# A helical minibinder against the methyltransferase RsmD

The starting design was a 71-residue minibinder that laid two helices against the 16S rRNA (guanine(966)-N(2))-methyltransferase RsmD from Betaproteobacteria. All structures and effects described here were computed rather than measured, each effect resting on a model's assessment of the predicted interface.

Target sequence: MSQGEVRIIGGQWKRSKLAVANLPGLRPTPDRVRETLFNWLGQDLTGWHCADPFAGSGALGFEAASRGAASVWLADASSECVASLHKAKERLGATQLRIQRSDGLAVLRQIPAASLDLVFLDPPYDYPQHDLALTLAKHCLKPAGWLYLEADKVWKDEVLQPLGWTLSRHLKAGSVHAHLLQTRA

Starting design: SLTPEERAKHEKELRNAIAMLEYMLEKIAEMFAEARENGAPEEEFERIRSDLRIVVPVQLENIREKREKLQ

Computed backbone of the complex, before any changes:
């Protein structure tokens, strides 16, 4: 039973609905932010390999798959979120998705080095291991790969540079800060 | 060749990348100490060792790239 919904914005599943679990602190990425993100990435992710290790409603991971991603690993520690993700995967016939009930770091540890084009990093804002998550994600990404980071504050180059990340794009929407990061030019 | 301002910027970024590795190693050491104090299973120690094996090479490559900018 859904307490709210978010919709897929583009691609093959445009306008399809994803349930948003009624959990404390769970908020889907705003439509405006998701739309802007996929404009930054070029809208068509055909053939991309992606991970969404703090998936929540799956808004980011399902959007990537809708736009042609060849594979997307989704994970969430919440059994309610994972059940909702499986239901959406089955309903949409989204066979390219792998869904795992797990801490997001556990998923990042399983992914082969330099194998991903895109990682969505949207942990709870009070998540205690951001530096580790960023470093594990960097290990998973191809040299030209992208990291999306969602936070309640802006992450500036002075914090990102020591970890080897470059800020490519940033958007503030209400209290949400969306960052697109890259490791190399 | 680098201007003095460019060199100072790259030197600062290099120092900060090295400090970040030191910080990461301190956090990993704390994780080992906590796991030992709590009597954690061997699987947890292996997970921490696995993180160390990823974190160190990733951060050393970052440091190497920053050092190369000073050439």
């Amino acid at each position: 039973m859904s307490q709210g919904e978010v919709r897929i914005i583009g691609g093959q599943w445009k306008r399809s609905k994803l349930a948003v679990a009624n959990l404390p602190g769970l908020r889907p990425t705003p439509d405006r932010v998701r739309e802007t993100l996929f404009n930054w990435l070029g809208q068509d992710l055909t053939g991309w390999h992606c991970a969404d290790p703090f998936a929540g409603s799956g808004a980011l991971g399902f959007e990537a798959a809708s736009r042609g991603a060849a594979s997307v690993w989704l994970a969430d520690a919440s059994s309610e979120c994972v059940a909702s993700l499986h239901k959406a995967k089955e309903r949409l016939g989204a066979t390219q998705l792998r869904i795992q009930r797990s801490d997001g770091l556990a998923v990042l540890r399983q992914i082969p080095a330099a194998s991903l084009d895109l990682v969505f990093l949207d942990p709870p804002y009070d998540y205690p291991q951001h530096d580790l998550a960023l470093t594990l994600a960097k290990h998973c990404l191809k040299p030209a790969g992208w990291l999306y980071l969602e936070a309640d504050k802006v992450w500036k180059d002075e914090v990102l540079q020591p970890l080897g990340w470059t800020l490519s794009r940033h958007l503030k929407a209400g209290s949400v800060h969306a960052h697109l990061l890259q490791t190399r030019a | 060749s680098l201007t003095p301002e460019e060199r100072a910027k790259h030197e600062k970024e290099l120092r900060n990348a090295i400090a970040m590795l030191e910080y990461m190693l301190e956090k990993i050491a704390e994780m080992f100490a906590e796991a030992r104090e709590n009597g954690a299973p061997e699987e947890e120690f292996e997970r921490i060792r696995s993180d160390l094996r990823i974190v160190v090479p990733v951060q050393l490559e970052n440091i190497r790239e920053k050092r190369e900018k000073l050439q």

The binder's second helix supplied most of the interface. Its R47 and D51 met target R109, with D51 forming a salt bridge and also touching target L132. Further along, binder I54, V55 and V58 covered a helical patch comprising target T135, L136, K138 and H139. Binder Q59 and N62 hydrogen-bonded to the backbone of target P162, and binder K66 to target Q161. From the first helix, N16 rested on target P162, and M20 on both P162 and L163.

Step 1. Following N16D and R47E, the binder was predicted to bind the target more strongly. Binder R47 had placed a positive charge beside target R109, whereas E47 kept the contact and formed a salt bridge. Binder D16 rested on target P162 as the asparagine had, and binder M24 gained contact with target T135. Exchanging repulsion for attraction was the likeliest explanation, although neither mutation was tested alone. Both were carried forward in the new running best.

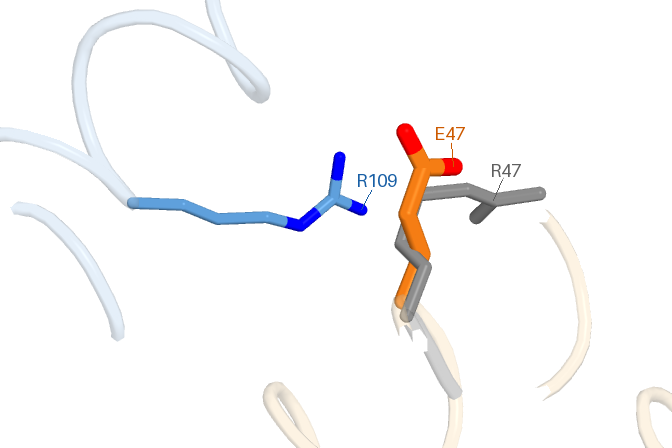
R47E beside target R109, with the old side chain in gray, the new one in orange and the target in blue. Throughout, dashed lines are the polar contacts of just the one model drawn; only those that persist from model to model count as bonds in the text.

Step 2. The modelled grip of the D16E, A17E variant on the target loosened sharply. Both first-helix glutamates lay against target P162, which the alanine had only grazed, and E17 hydrogen-bonded to target Q161. However, binder N62 shifted its backbone hydrogen bond from target P162 to L163 and left G164, binder M24 left target T135, and binder K66 came near the like charge of target R184. The longer side chains may have disturbed the surrounding fit, and neither was kept.

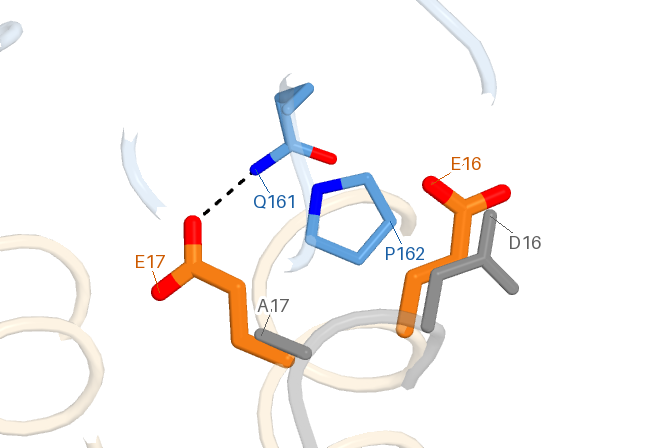
A17E and D16E with target Q161 and P162.

Step 3. For M31L with Q59E, the computed result was much weaker binding. Binder M31, in the first helix, had only brushed target Q129, while Q59 had bonded to the backbone of target P162. Glutamate carries a negative charge and lacks glutamine's hydrogen-bond donor, which might be unwelcome beside a backbone carbonyl. The variant could not be placed reliably, so its contacts were unknown. The running best stood.

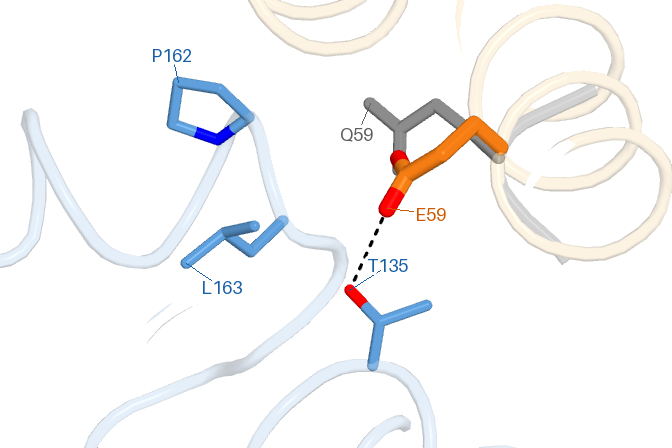
Q59E with target T135, P162 and L163.

Step 4. For predicted binding, the combination of M20I, Y23W and E65Q was strongly detrimental. Binder M20 had lain across target P162 and L163, Y23 had skimmed target D131, and E65 had no lasting partner. A branched isoleucine might fit poorly where flexible methionine had reached, or tryptophan might crowd the edge of the site. Without a dependable model of the complex, these possibilities remained open, and the variant was dropped.

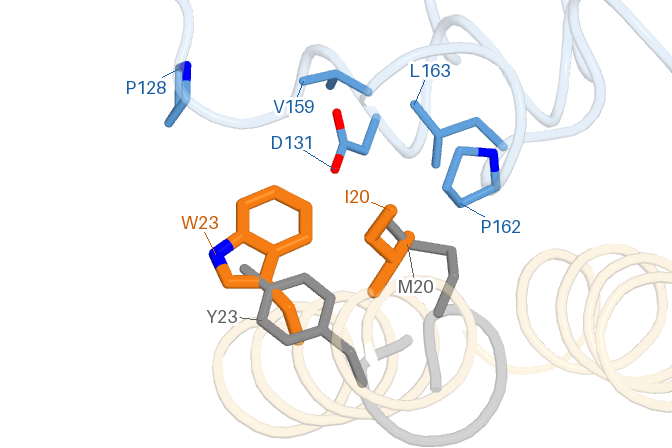
M20I and Y23W with target P128, D131, V159, P162 and L163.

Step 5. Owing to E13K, M20V and Q59L, the predicted complex weakened greatly. The mutations reversed a charge near target Q161, shortened the side chain covering target P162 and L163, and removed the amide that had bonded to the P162 backbone. No trustworthy arrangement emerged. Another loss involving binder M20 suggested that its reach mattered, without isolating it. The running best was retained.

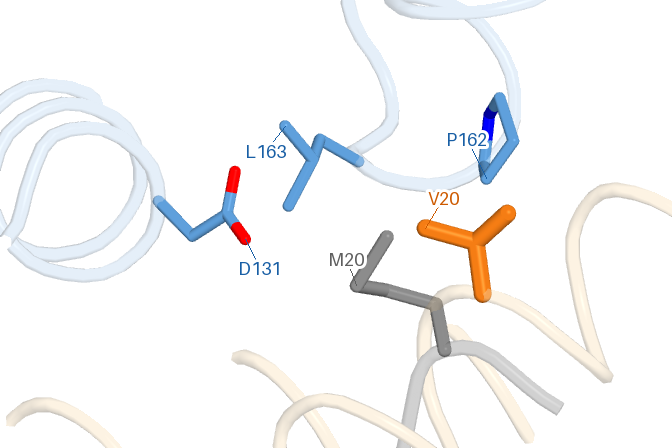
M20V, laid onto the earlier design's pose, with target D131, P162 and L163.

Step 6. Following E22R, M31G and Q59K, the binder was expected to bind far more weakly. Binder K59 traded the bond to target P162 for hydrogen bonds to T135 and the L163 backbone. Binder M24 moved from target T135 to D131, and binder K66 lost its bond to the backbone of target Q161. Neither R22 nor G31 held the target steadily. Glycine may have destabilized the first helix, or partial burial of the lysine's charge may have been costly. None of the mutations was kept.

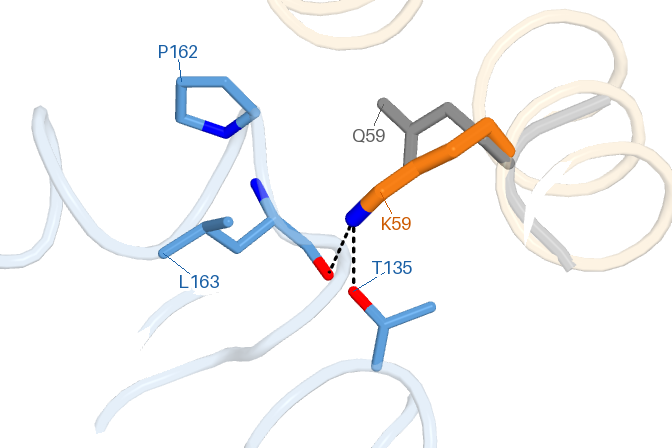
Q59K with target T135, P162 and L163.

Step 7. The predicted grip of the Y23K, Q59W variant loosened greatly. Binder K23 lost the tyrosine's faint contact with target D131. Binder W59 gave up the backbone hydrogen bond but pressed against target T135, P162 and L163 and bonded to T135, from which binder M24 withdrew. The new contacts did not explain so large a loss, although the rigid indole may have been too bulky for this space. The running best stayed in place.

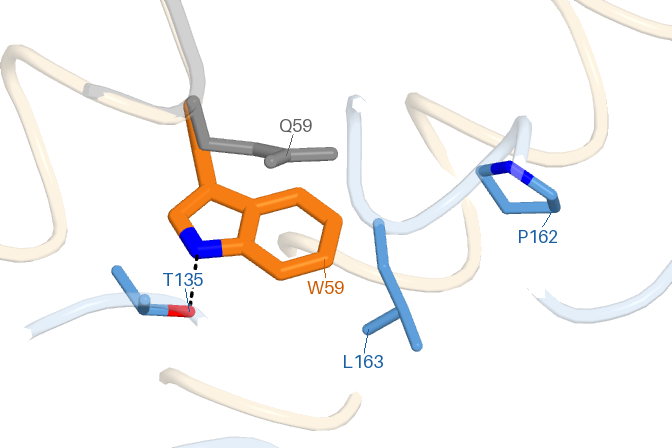
Q59W with target T135, P162 and L163.

Step 8. Much weaker binding was computed for A17F, D51E and N62M. The mutations put a large ring where binder A17 had just reached target P162, lengthened the acid paired with target R109, and removed the amide through which binder N62 had bonded to the target backbone. Any of these could have spoiled the fit, but the variant's placement was too uncertain to tell. It was discarded.

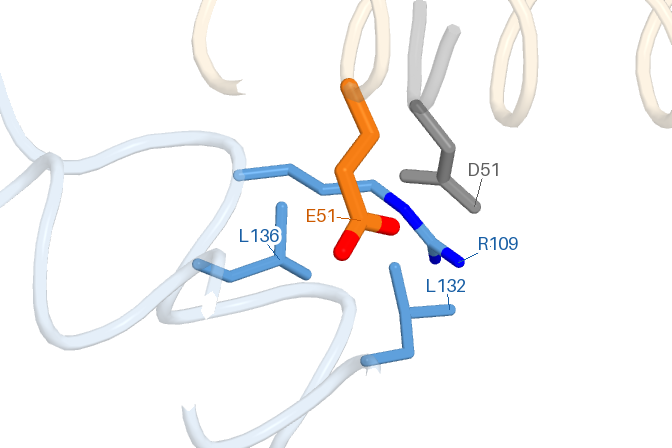
D51E, laid onto the earlier design's pose, with target R109, L132 and L136.

Step 9. For modelled binding, Y23H, Q59V and K66E were together highly detrimental. Binder Y23 had been marginal, but Q59 and K66 had hydrogen-bonded to target P162 and Q161, respectively. Neither valine nor a charged glutamate can donate a side-chain hydrogen bond, so this end of the second helix may have lost its hold. The model gave no reliable new contacts, and the running best was unchanged.

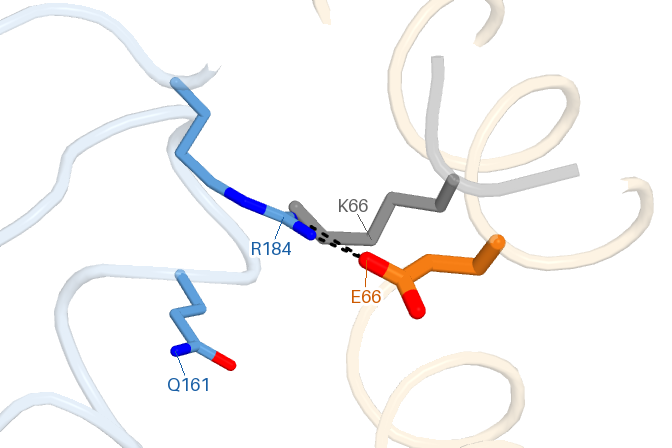
K66E with target Q161 and R184.

Step 10. Owing to A17M, I54V and V55Q, the modelled complex weakened severely. Binder I54 had lain against target L136 and H139, and V55 against target T135. Shortening one and making the other polar plausibly eroded the central hydrophobic patch, although the larger residue at binder position 17, near target P162, could also have contributed. The variant had no well-defined position on the target and was set aside.

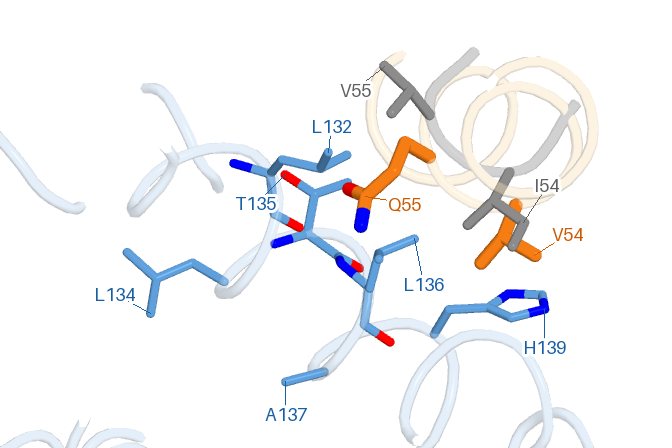
V55Q and I54V, laid onto the earlier design's pose, with target L132, T135, L136, H139 and their neighbors.

Step 11. Following M24L, E30Q and S50T, the binder was predicted to bind more strongly. Binder L24 rested on target D131, whereas the methionine had touched T135. Binder T50 reached target R109, which the serine had not, while position 30 remained out of contact. Binder Y23, M31 and D51 also settled against target D131, L132 and R109, respectively. The gain probably reflected closer seating of both helices and could not be assigned to one mutation. All three entered the new running best.

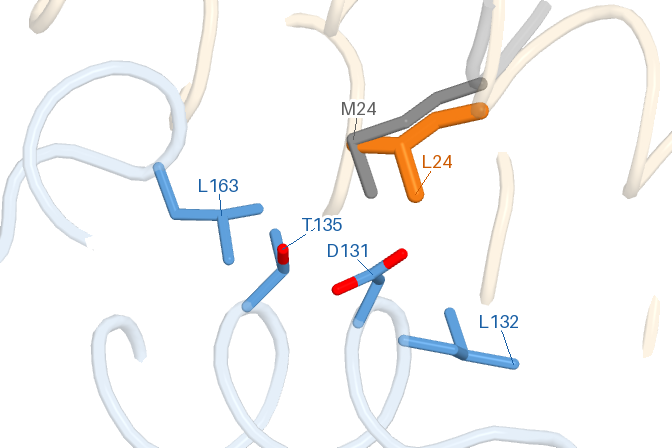
M24L with target D131, L132, T135 and L163.

Step 12. The computed grip of the Y23F, L24M variant neither tightened nor loosened appreciably. Binder F23 only grazed target D131, and M31 left target L132, but the restored M24 touched both target D131 and T135. These changes may have offset one another, and leucine at position 24 did not appear essential. The running best remained that of step 11.

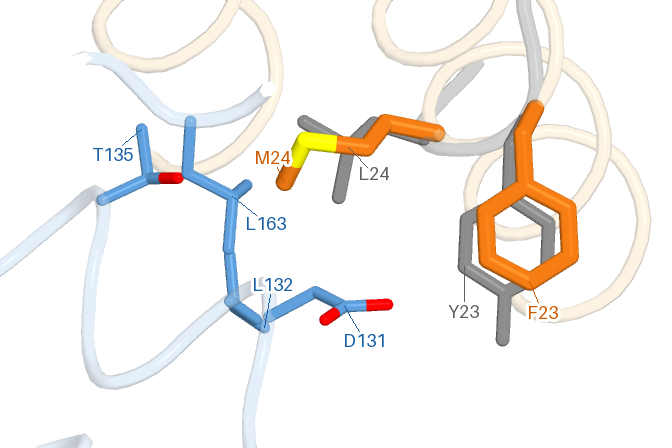
L24M and Y23F with target D131, L132, T135 and L163.

Step 13. Essentially unaltered binding was computed for E22K and P57K. Binder position 22 stayed clear of the target, while K57 reached target H139, which the proline had not. Binder Y23 and V55 lost their contacts with target D131 and T135, respectively. Removing a proline often steadies a helix, but no net benefit appeared here, and the pair was not adopted.

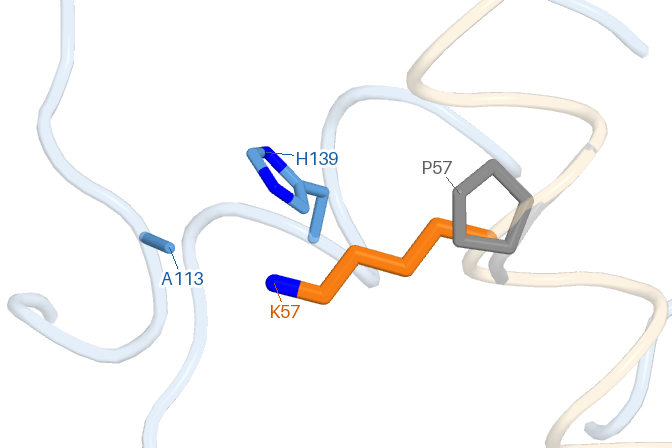
P57K with target A113 and H139.

Step 14. For predicted binding, Q59M with E65Q was about neutral. Binder M59 exchanged the backbone hydrogen bond at target P162 for contact with target L163, and position 65 still had no steady partner. That bond was therefore dispensable in this setting. A flexible, unbranched, uncharged side chain may have been what the site required, since glutamine and methionine share those traits and the other replacements did not. The running best stood.

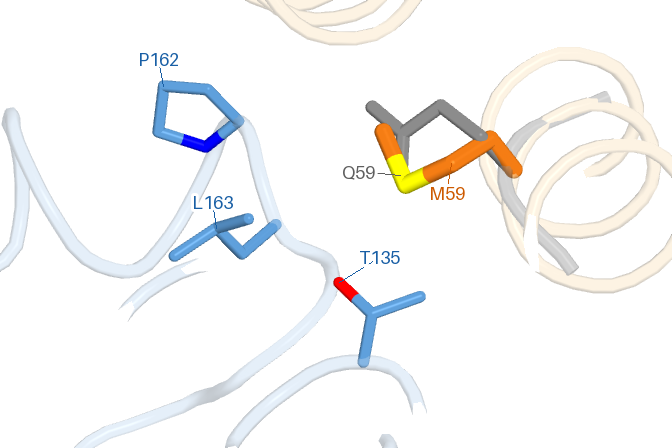
Q59M with target T135, P162 and L163.

Step 15. With E44R, Q59M and E65Q, the predicted complex stayed about as firm as before. Binder M59 again lay against target L163. The only addition to the previous variant, E44R, brought a positive charge near target R109 from a formerly uninvolved position, and binder Y23 and M31 lost their packing. Like charge seemed tolerable at this peripheral site, but the variant was not carried forward.

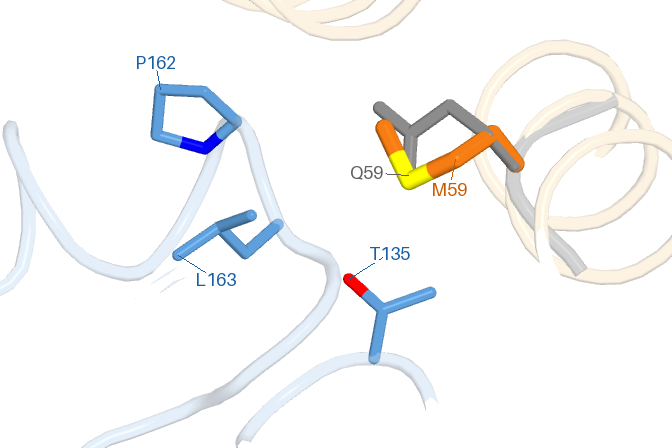
Q59M beside target T135, P162 and L163.

Step 16. Following E46D and I48L, the binder was expected to bind about as strongly as before. Neither second-helix position engaged the target steadily before or after mutation. Both replacements preserved chemical character away from the interface, which probably accounted for the result. The running best was retained.

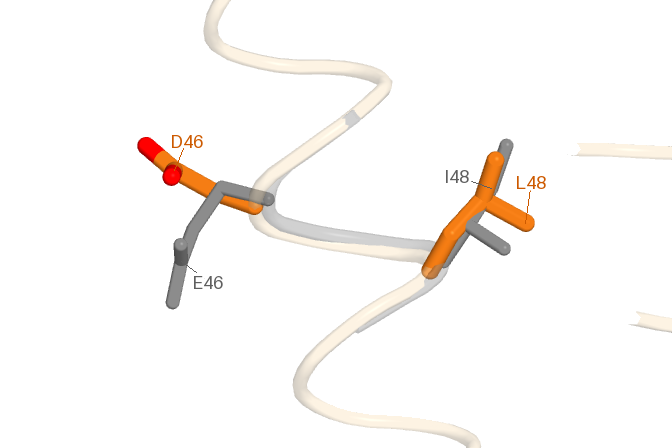
E46D and I48L, with no target residue near enough to be drawn.

Step 17. The modelled grip of the Y23K, F45H, Q59M variant was little changed. Binder K23 replaced the tyrosine's packing against target D131 with a salt bridge, M59 again met target L163 in place of bonding to P162, and position 45 stayed out of contact. Tolerance of Y23K here pointed toward Q59W as the cause of the loss in step 7, although the backgrounds differed. These mutations were not kept.

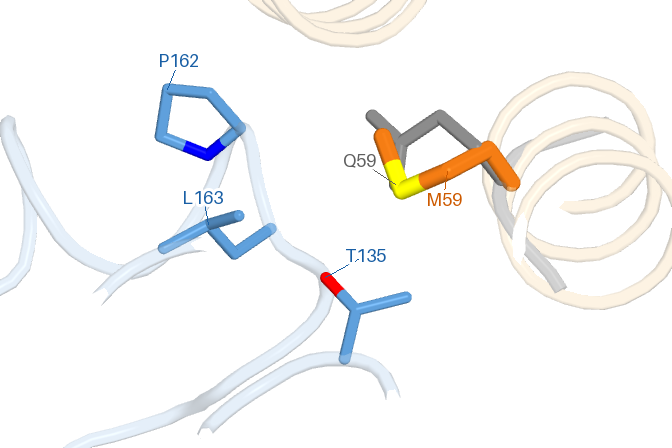
Q59M near target T135, P162 and L163.

The best design overall was that of step 11, carrying N16D, M24L, E30Q, R47E and S50T. It was predicted to bind more strongly than the starting design, and its interface was modelled with confidence.

Final design: SLTPEERAKHEKELRDAIAMLEYLLEKIAQMFAEARENGAPEEEFEEIRTDLRIVVPVQLENIREKREKLQ

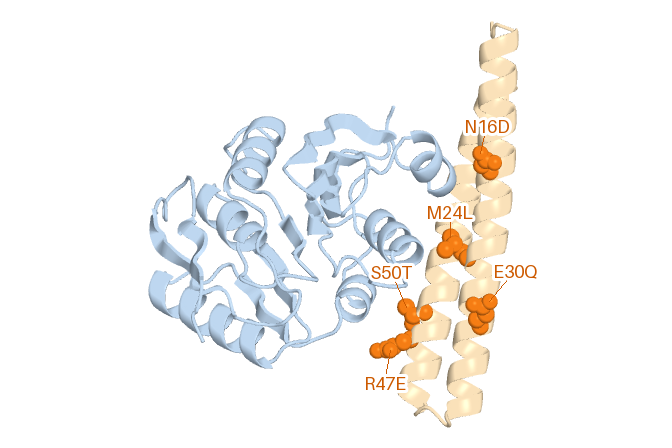
The final complex, with the target in pale blue, the binder in pale orange and the side chains that differ from the start as orange spheres.

Taken together, the predictions favored acids at binder positions 47 and 51 facing target R109, with T50 alongside, and hydrophobic I54, V55 and V58 over the target helix from T135 to H139. On the binder's first helix, they favored a long, flexible M20 against target P162 and L163, while positions 23 and 24, near target D131, accepted some variety. Binder N62 and K66 supplied hydrogen-bond donors to target P162 and Q161, and position 59 accepted glutamine or methionine.

The predictions disfavored variants with charged, branched or bulky residues at binder position 59, branched residues at 20, larger residues at 17, a smaller or more polar central patch, or no donor at 62 or 66. Each of these cautions was inferred from mutations made in combination.